The target is a DUF1828 domain-containing protein from Comamonadaceae.

Target sequence: MPLDIGFLRQDGTHDCRLQLQNDGCYWFLHPWFVRVQETTGRYVDLYGDAQFHESNGLSALAHAISQARTAAGTQPREWRVHTGTQLKPVPQELYDTVQRAELLKTIERFQALVEEAKSRGATLYFWGD

Starting binder sequence: SRRRRLREFIERLREKFPDASDQAYEELARLVDSNADTESELDAWMDRVEENFEEFVAFVLGR

Modelled complex:
Amino acid sequence: MPLDIGFLRQDGTHDCRLQLQNDGCYWFLHPWFVRVQETTGRYVDLYGDAQFHESNGLSALAHAISQARTAAGTQPREWRVHTGTQLKPVPQELYDTVQRAELLKTIERFQALVEEAKSRGATLYFWGD
Amino acid sequence: SRRRRLREFIERLREKFPDASDQAYEELARLVDSNADTESELDAWMDRVEENFEEFVAFVLGR
Repeated sequence: MPLDIGFLRQDGTHDCRLQLQNDGCYWFLHPWFVRVQETTGRYVDLYGDAQFHESNGLSALAHAISQARTAAGTQPREWRVHTGTQLKPVPQELYDTVQRAELLKTIERFQALVEEAKSRGATLYFWGD
Repeated sequence: SRRRRLREFIERLREKFPDASDQAYEELARLVDSNADTESELDAWMDRVEENFEEFVAFVLGR
């Protein structure tokens, strides 16, 4: 089940616009989500819910996404992103192979959603369920 | 559903151990998710993390 990102419609239904999976894309972005939490108290959590508005961290999120976009652009065409740690049967680190072009496409969609939220004065929702 | 169970696990950890960082809870959920293939393994790993909370927080945050 992905982390859903979008808007709440007037009738209370979810307008889900982007999904992040438990994969290399989410975990590539994760350090920037940590930084957003440190500066705003709002945390993008793969397993939980969050909300961002101009009054509640949306500009910090926009800045973080812009930084992540720049960082993604400096990567090789493909590389390995750490996604987890397996302790049994033998300790090993888990990775996804990430394609730069696909990651940039996702980041750019995310950036566009944040800018849409800013322009509309809307709350951007994250649903982990 | 696995995701719902991981979310409920995080909520339980936040209630029992409220002073850890948001990152710690997510990293613990990731650790459990990476190490359990069956529902019974998921339960066992969740219990192990809860029983040894501070040790697992230190592990996932690199302390």

All structures and outcomes here come from computational predictions of the interface, not from measurements.

Is E26D, in the binder's second helix, predicted to make the starting design a weaker binder?

Result: Yes, weaker. Aspartate keeps the charge on a shorter side chain, but neither design docks convincingly, so contacts cannot explain the difference. Glu26 stays.

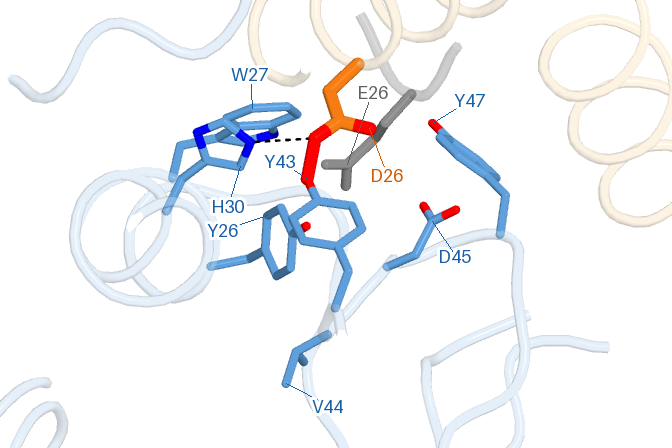
E26D near target Tyr26, His30 and Tyr43, with the old side chain gray, the new one orange and target residues blue. Only one of the repeated predictions is pictured each time, with dashes for its possible hydrogen bonds; the text follows the consensus of the predictions, so the two can differ.

True or false: relative to the starting design, R30Q in the second helix would favor predicted binding.

Result: True. A well-defined complex appears, with Gln30 packing against target Trp27 and hydrogen-bonding to Asn22, Tyr47 and the Thr83 backbone. A compact, neutral amide probably fits here better than a long cation. This variant becomes the current lead.

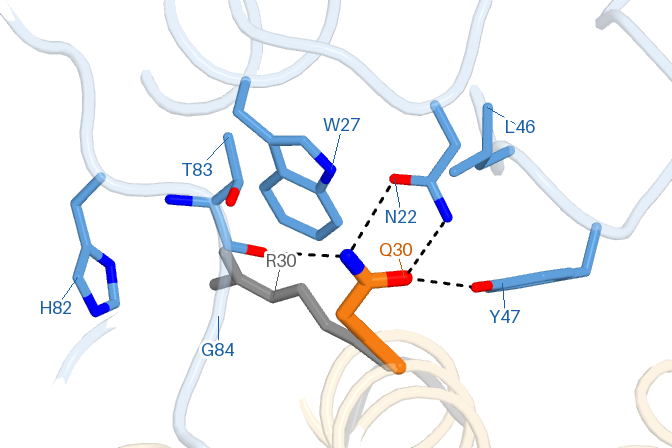
R30Q with target Asn22, Trp27, Tyr47 and Thr83.

Does D22L, in the same helix, weaken the modelled interaction?

Result: Yes, it weakens it. Binder Asp22 hydrogen-bonds to target Gln37 and rests against Tyr43. Leucine cannot make that bond, which may be why the variant has no reliable placement.

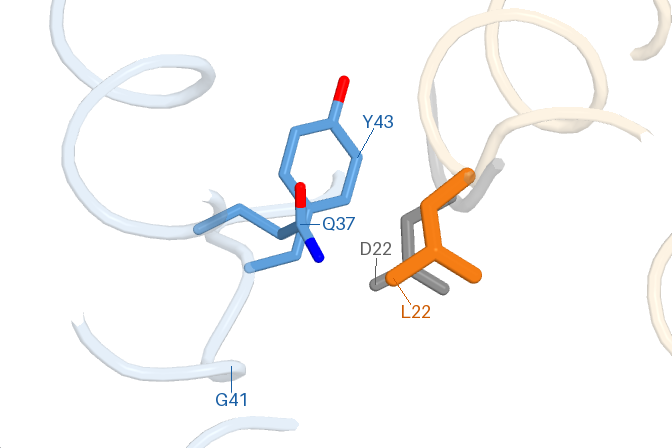
D22L with target Gln37 and Tyr43.

What is the predicted binding consequence of R3Q in the first helix?

Result: Reduced binding. Binder Arg3 hydrogen-bonds to the target backbone at Met1, Leu46 and Gly128 and packs against Pro2. Glutamine is shorter and has fewer donors, a plausible reason that docking becomes uncertain.

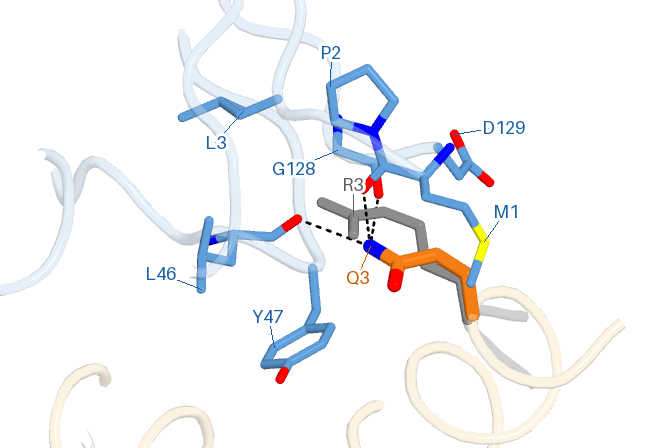
R3Q with target Met1, Pro2, Leu46 and Gly128.

Does the E26Q variant show higher predicted affinity than the current lead?

Result: No, comparable. Binder Glu26 nestles among target Tyr26, Trp27, Tyr43, Asp45 and Tyr47, hydrogen-bonding to Tyr26, His30, Tyr43 and the Leu46 backbone. Glutamine keeps all of this except the His30 bond, and removes a negative charge beside Asp45. These effects may cancel, although neighboring contacts also shift. Glu26 is retained.

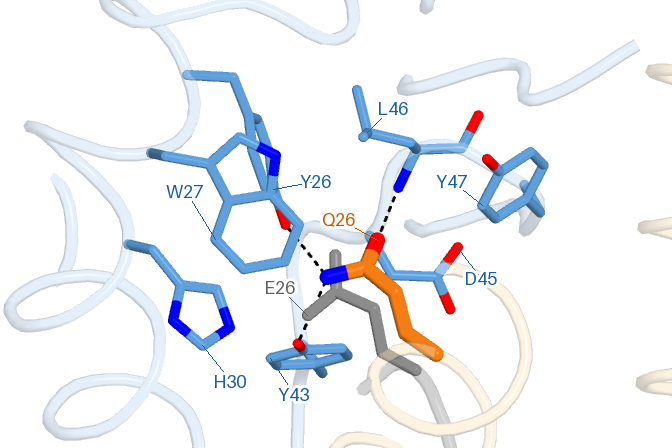
E26Q with target Tyr26, His30, Tyr43 and Asp45.

A colleague expects L6E with E26A, in the first and second helices, to bind more poorly than the current lead. Do the predictions agree?

Result: Yes, much more poorly. Binder Leu6 packs against target Tyr47, and glutamate puts a charge at that nonpolar contact. Alanine cannot reproduce Glu26's hydrogen bonds. Either mutation could account for the loss of a credible complex.

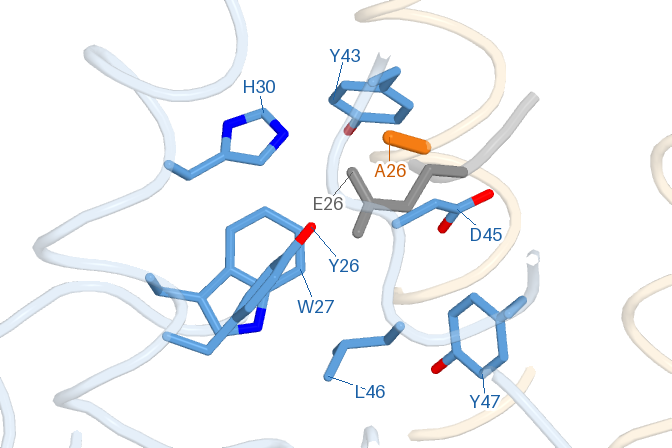
E26A with target Tyr26, Trp27, His30 and Tyr43.

Do L31R and F56L, in the second and fourth helices, together make a weaker binder in the model?

Result: Yes, far weaker, with no dependable docking. Binder Leu31 lies against target Thr85 and Leu87, a surface likely ill suited to arginine's charge. Phe56 only grazes Leu87 but might support the binder's fold. Their effects cannot be separated.

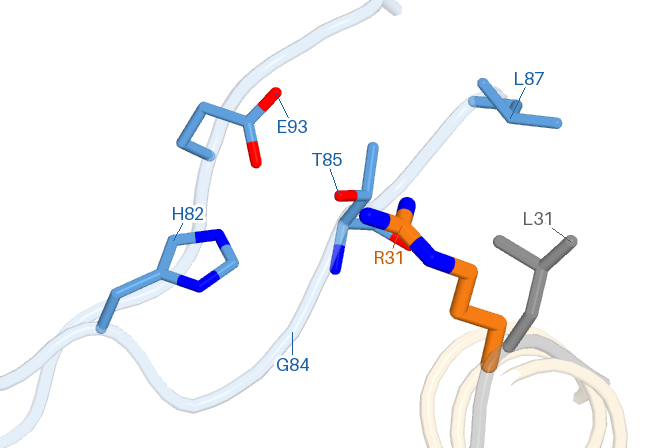
L31R, overlaid on the earlier pose, with target Thr85 and Leu87.

True or false: R14E, in the first helix, would improve predicted binding over the current lead.

Result: False; it would strongly disfavor binding. Binder Arg14 only brushes target Asp45, so lost contacts hardly explain why docking becomes unreliable. Reversing the charge near that aspartate may introduce repulsion.

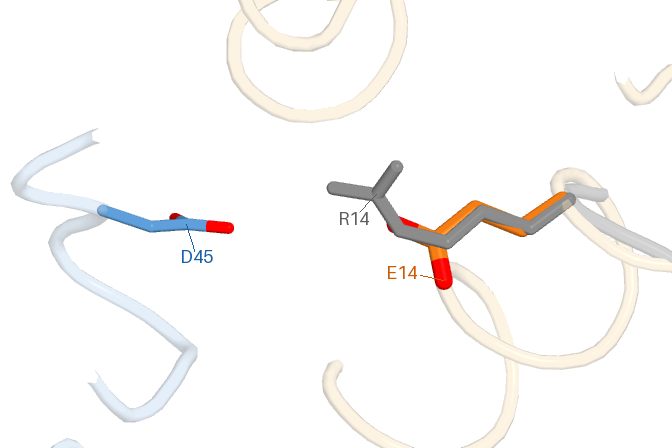
R14E, overlaid on the earlier pose, with target Asp45.

Is N35T, in the second helix, expected to weaken the interaction?

Result: No, the predicted interaction tightens. Binder Asn35 hydrogen-bonds to the target backbone at Thr85 and Leu87. Threonine keeps the Leu87 bond and shifts its packing from Gln86 and Leu87 to Leu87 and Lys88. Binder Ser34 gains bonds to Thr85 and Gln86, and Asp37 forms a salt bridge with target Lys88, while Gln30 loses its earlier hydrogen bonds. The benefit may come from this wider rearrangement. N35T joins the current lead.

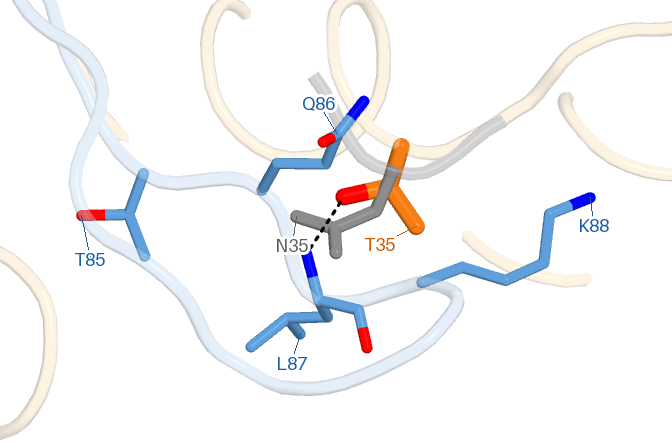
N35T with target Thr85, Gln86, Leu87 and Lys88.

How does E41W, in the third helix, affect computed binding?

Result: Greatly reduced binding. Binder Glu41 forms a salt bridge with target Lys88. Tryptophan removes the charge and adds bulk, either of which could explain why the binder no longer finds a clear position.

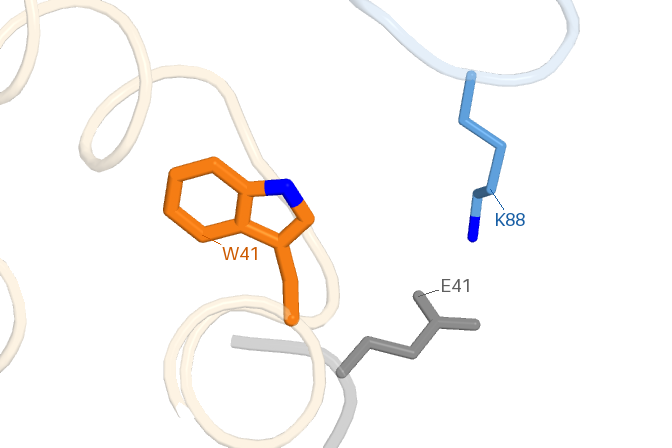
E41W, overlaid on the earlier pose, with target Lys88.

Does the R3V variant show enhanced modelled affinity over the current lead?

Result: No, sharply diminished. Valine still touches target Met1 and Asp129 but loses Arg3's packing and backbone hydrogen bond with Gly128. Together with R3Q, this suggests the position needs arginine's reach and hydrogen-bond donors.

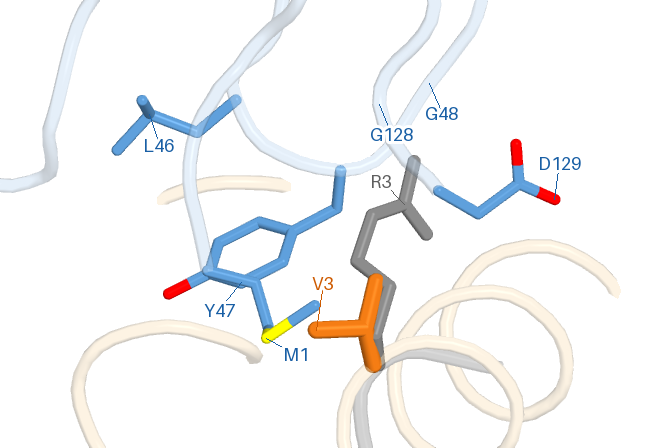
R3V with target Met1, Gly128 and Asp129.

Is a colleague right to think that R63A, at the binder's C-terminus, lowers predicted affinity?

Result: Yes, and by a wide margin. Arg63 packs against target His82, hydrogen-bonds to Thr85 and forms a salt bridge with Glu93. Alanine makes no lasting contact, so an anchor appears to be lost.

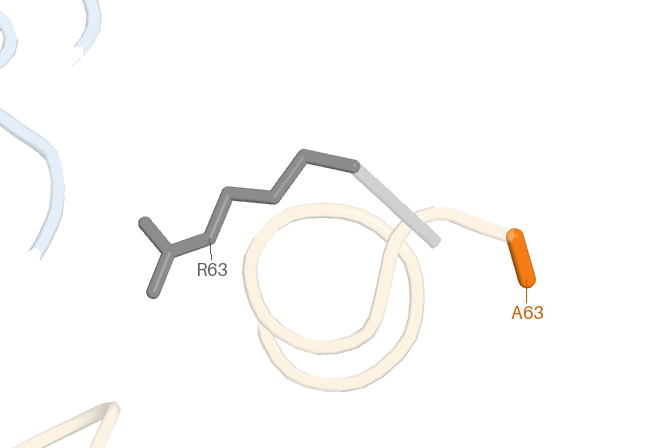
R63A, with the old binder overlaid on the new pose and no target residue near enough to draw.

Is Q30W predicted to make the current lead a weaker binder?

Result: Yes, much weaker. Binder Gln30 now packs against target Trp27 and hydrogen-bonds to the Thr85 backbone. Tryptophan, like the original arginine, gives no convincing complex, suggesting that large side chains fit poorly here.

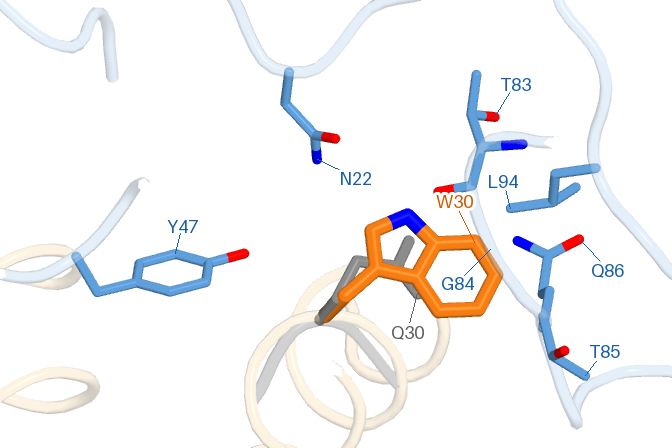
Q30W, overlaid on the earlier pose, with target Asn22, Tyr47 and Thr85.

True or false: relative to the current lead, D33N in the second helix would favor modelled binding.

Result: True. Binder Asp33 makes only glancing contact with target Met1 and Tyr47, whereas asparagine hydrogen-bonds to Tyr47. Binder Gln30 also regains its bonds to Asn22 and Tyr47, though Ser34 and Arg63 lose theirs to target Thr85. An amide that can both donate and accept seems to suit this network. D33N is carried forward.

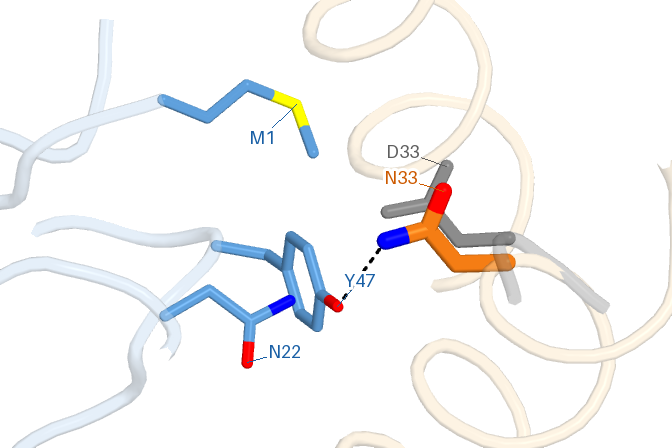
D33N with target Met1, Asn22 and Tyr47.

Do W45F and R48E, both in the third helix, weaken the computed interaction?

Result: No, it tightens. Binder Trp45 packs against target Leu87, while the smaller phenylalanine packs against Lys88. Arg48 has no steady target contact, but Glu48 forms a salt bridge with Lys88, taking over from binder Glu41. Binder Ile10 and Ser34 lose contacts with target Tyr47 and Gln86, respectively. Swapping a positive charge for a negative one beside lysine plausibly helps, but neither mutation is tested alone. Both are kept.

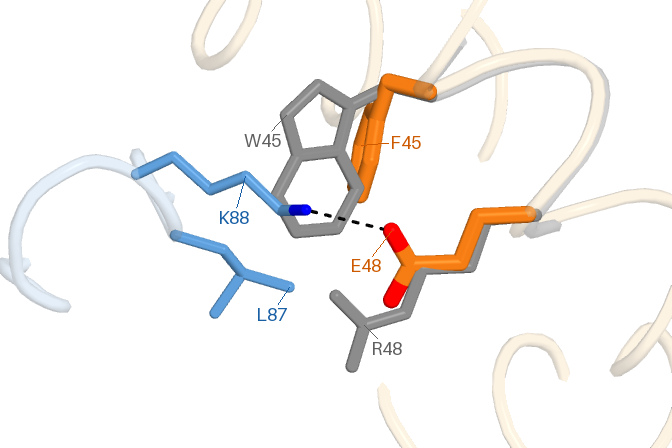
W45F and R48E with target Leu87 and Lys88.

What is the predicted consequence of combining S34P, in the second helix, with the terminal mutation R63N?

Result: Greatly reduced binding, with no trustworthy placement. Binder Ser34 only skims target Thr85, Gln86 and Leu94, and Arg63 now just brushes His82 and Thr85, so contacts explain little. Proline may distort the helix, though R63N could also contribute.

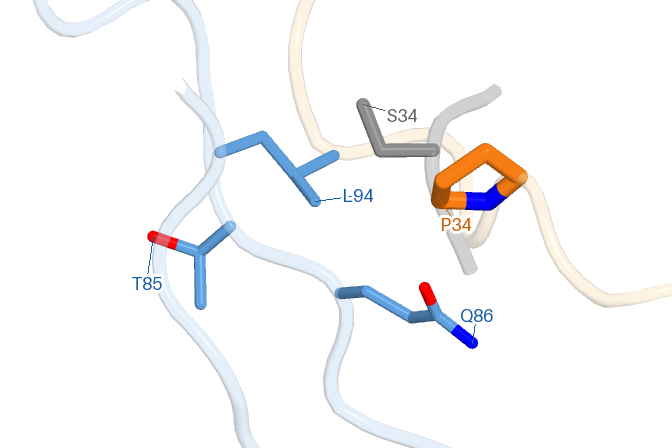
S34P, overlaid on the earlier pose, with target Thr85, Gln86 and Leu94.

The best design overall carries R30Q, D33N, N35T, W45F and R48E. It has a confidently modelled interface and is predicted to bind far better than the start.

Final binder sequence: SRRRRLREFIERLREKFPDASDQAYEELAQLVNSTADTESELDAFMDEVEENFEEFVAFVLGR

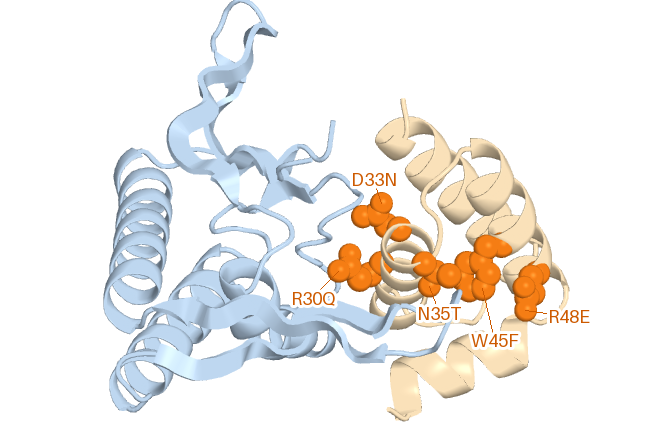
The final complex, with the target pale blue, the binder pale orange and side chains that differ from the start as orange spheres.

The predictions favor a binder whose second helix brings polar side chains to the target's aromatic patch. Position 26 takes glutamate or glutamine to reach target Tyr26 and Tyr43. Amides at 30 and 33 bond to Tyr47, and Asp22 bonds to Gln37. From the first helix, Leu6 and Arg7 also lie against Tyr47, Arg7 pairs with target Asp49, and Arg3 reaches the target backbone at Leu46 and Gly128.

Around target Thr85, Leu87 and Lys88, the favored design offers nonpolar packing from Leu31, Phe45 and Phe59, a backbone hydrogen bond from Thr35, and an acidic partner for the lysine in Glu48.

The models argue against shorter side chains at binder positions 3 and 63, leucine at 22, aspartate at 26, large residues at 30, an acid at 14 and tryptophan at 41. Charges at 6 or 31 and proline at 34 also look unfavorable, but each is tested only alongside another mutation.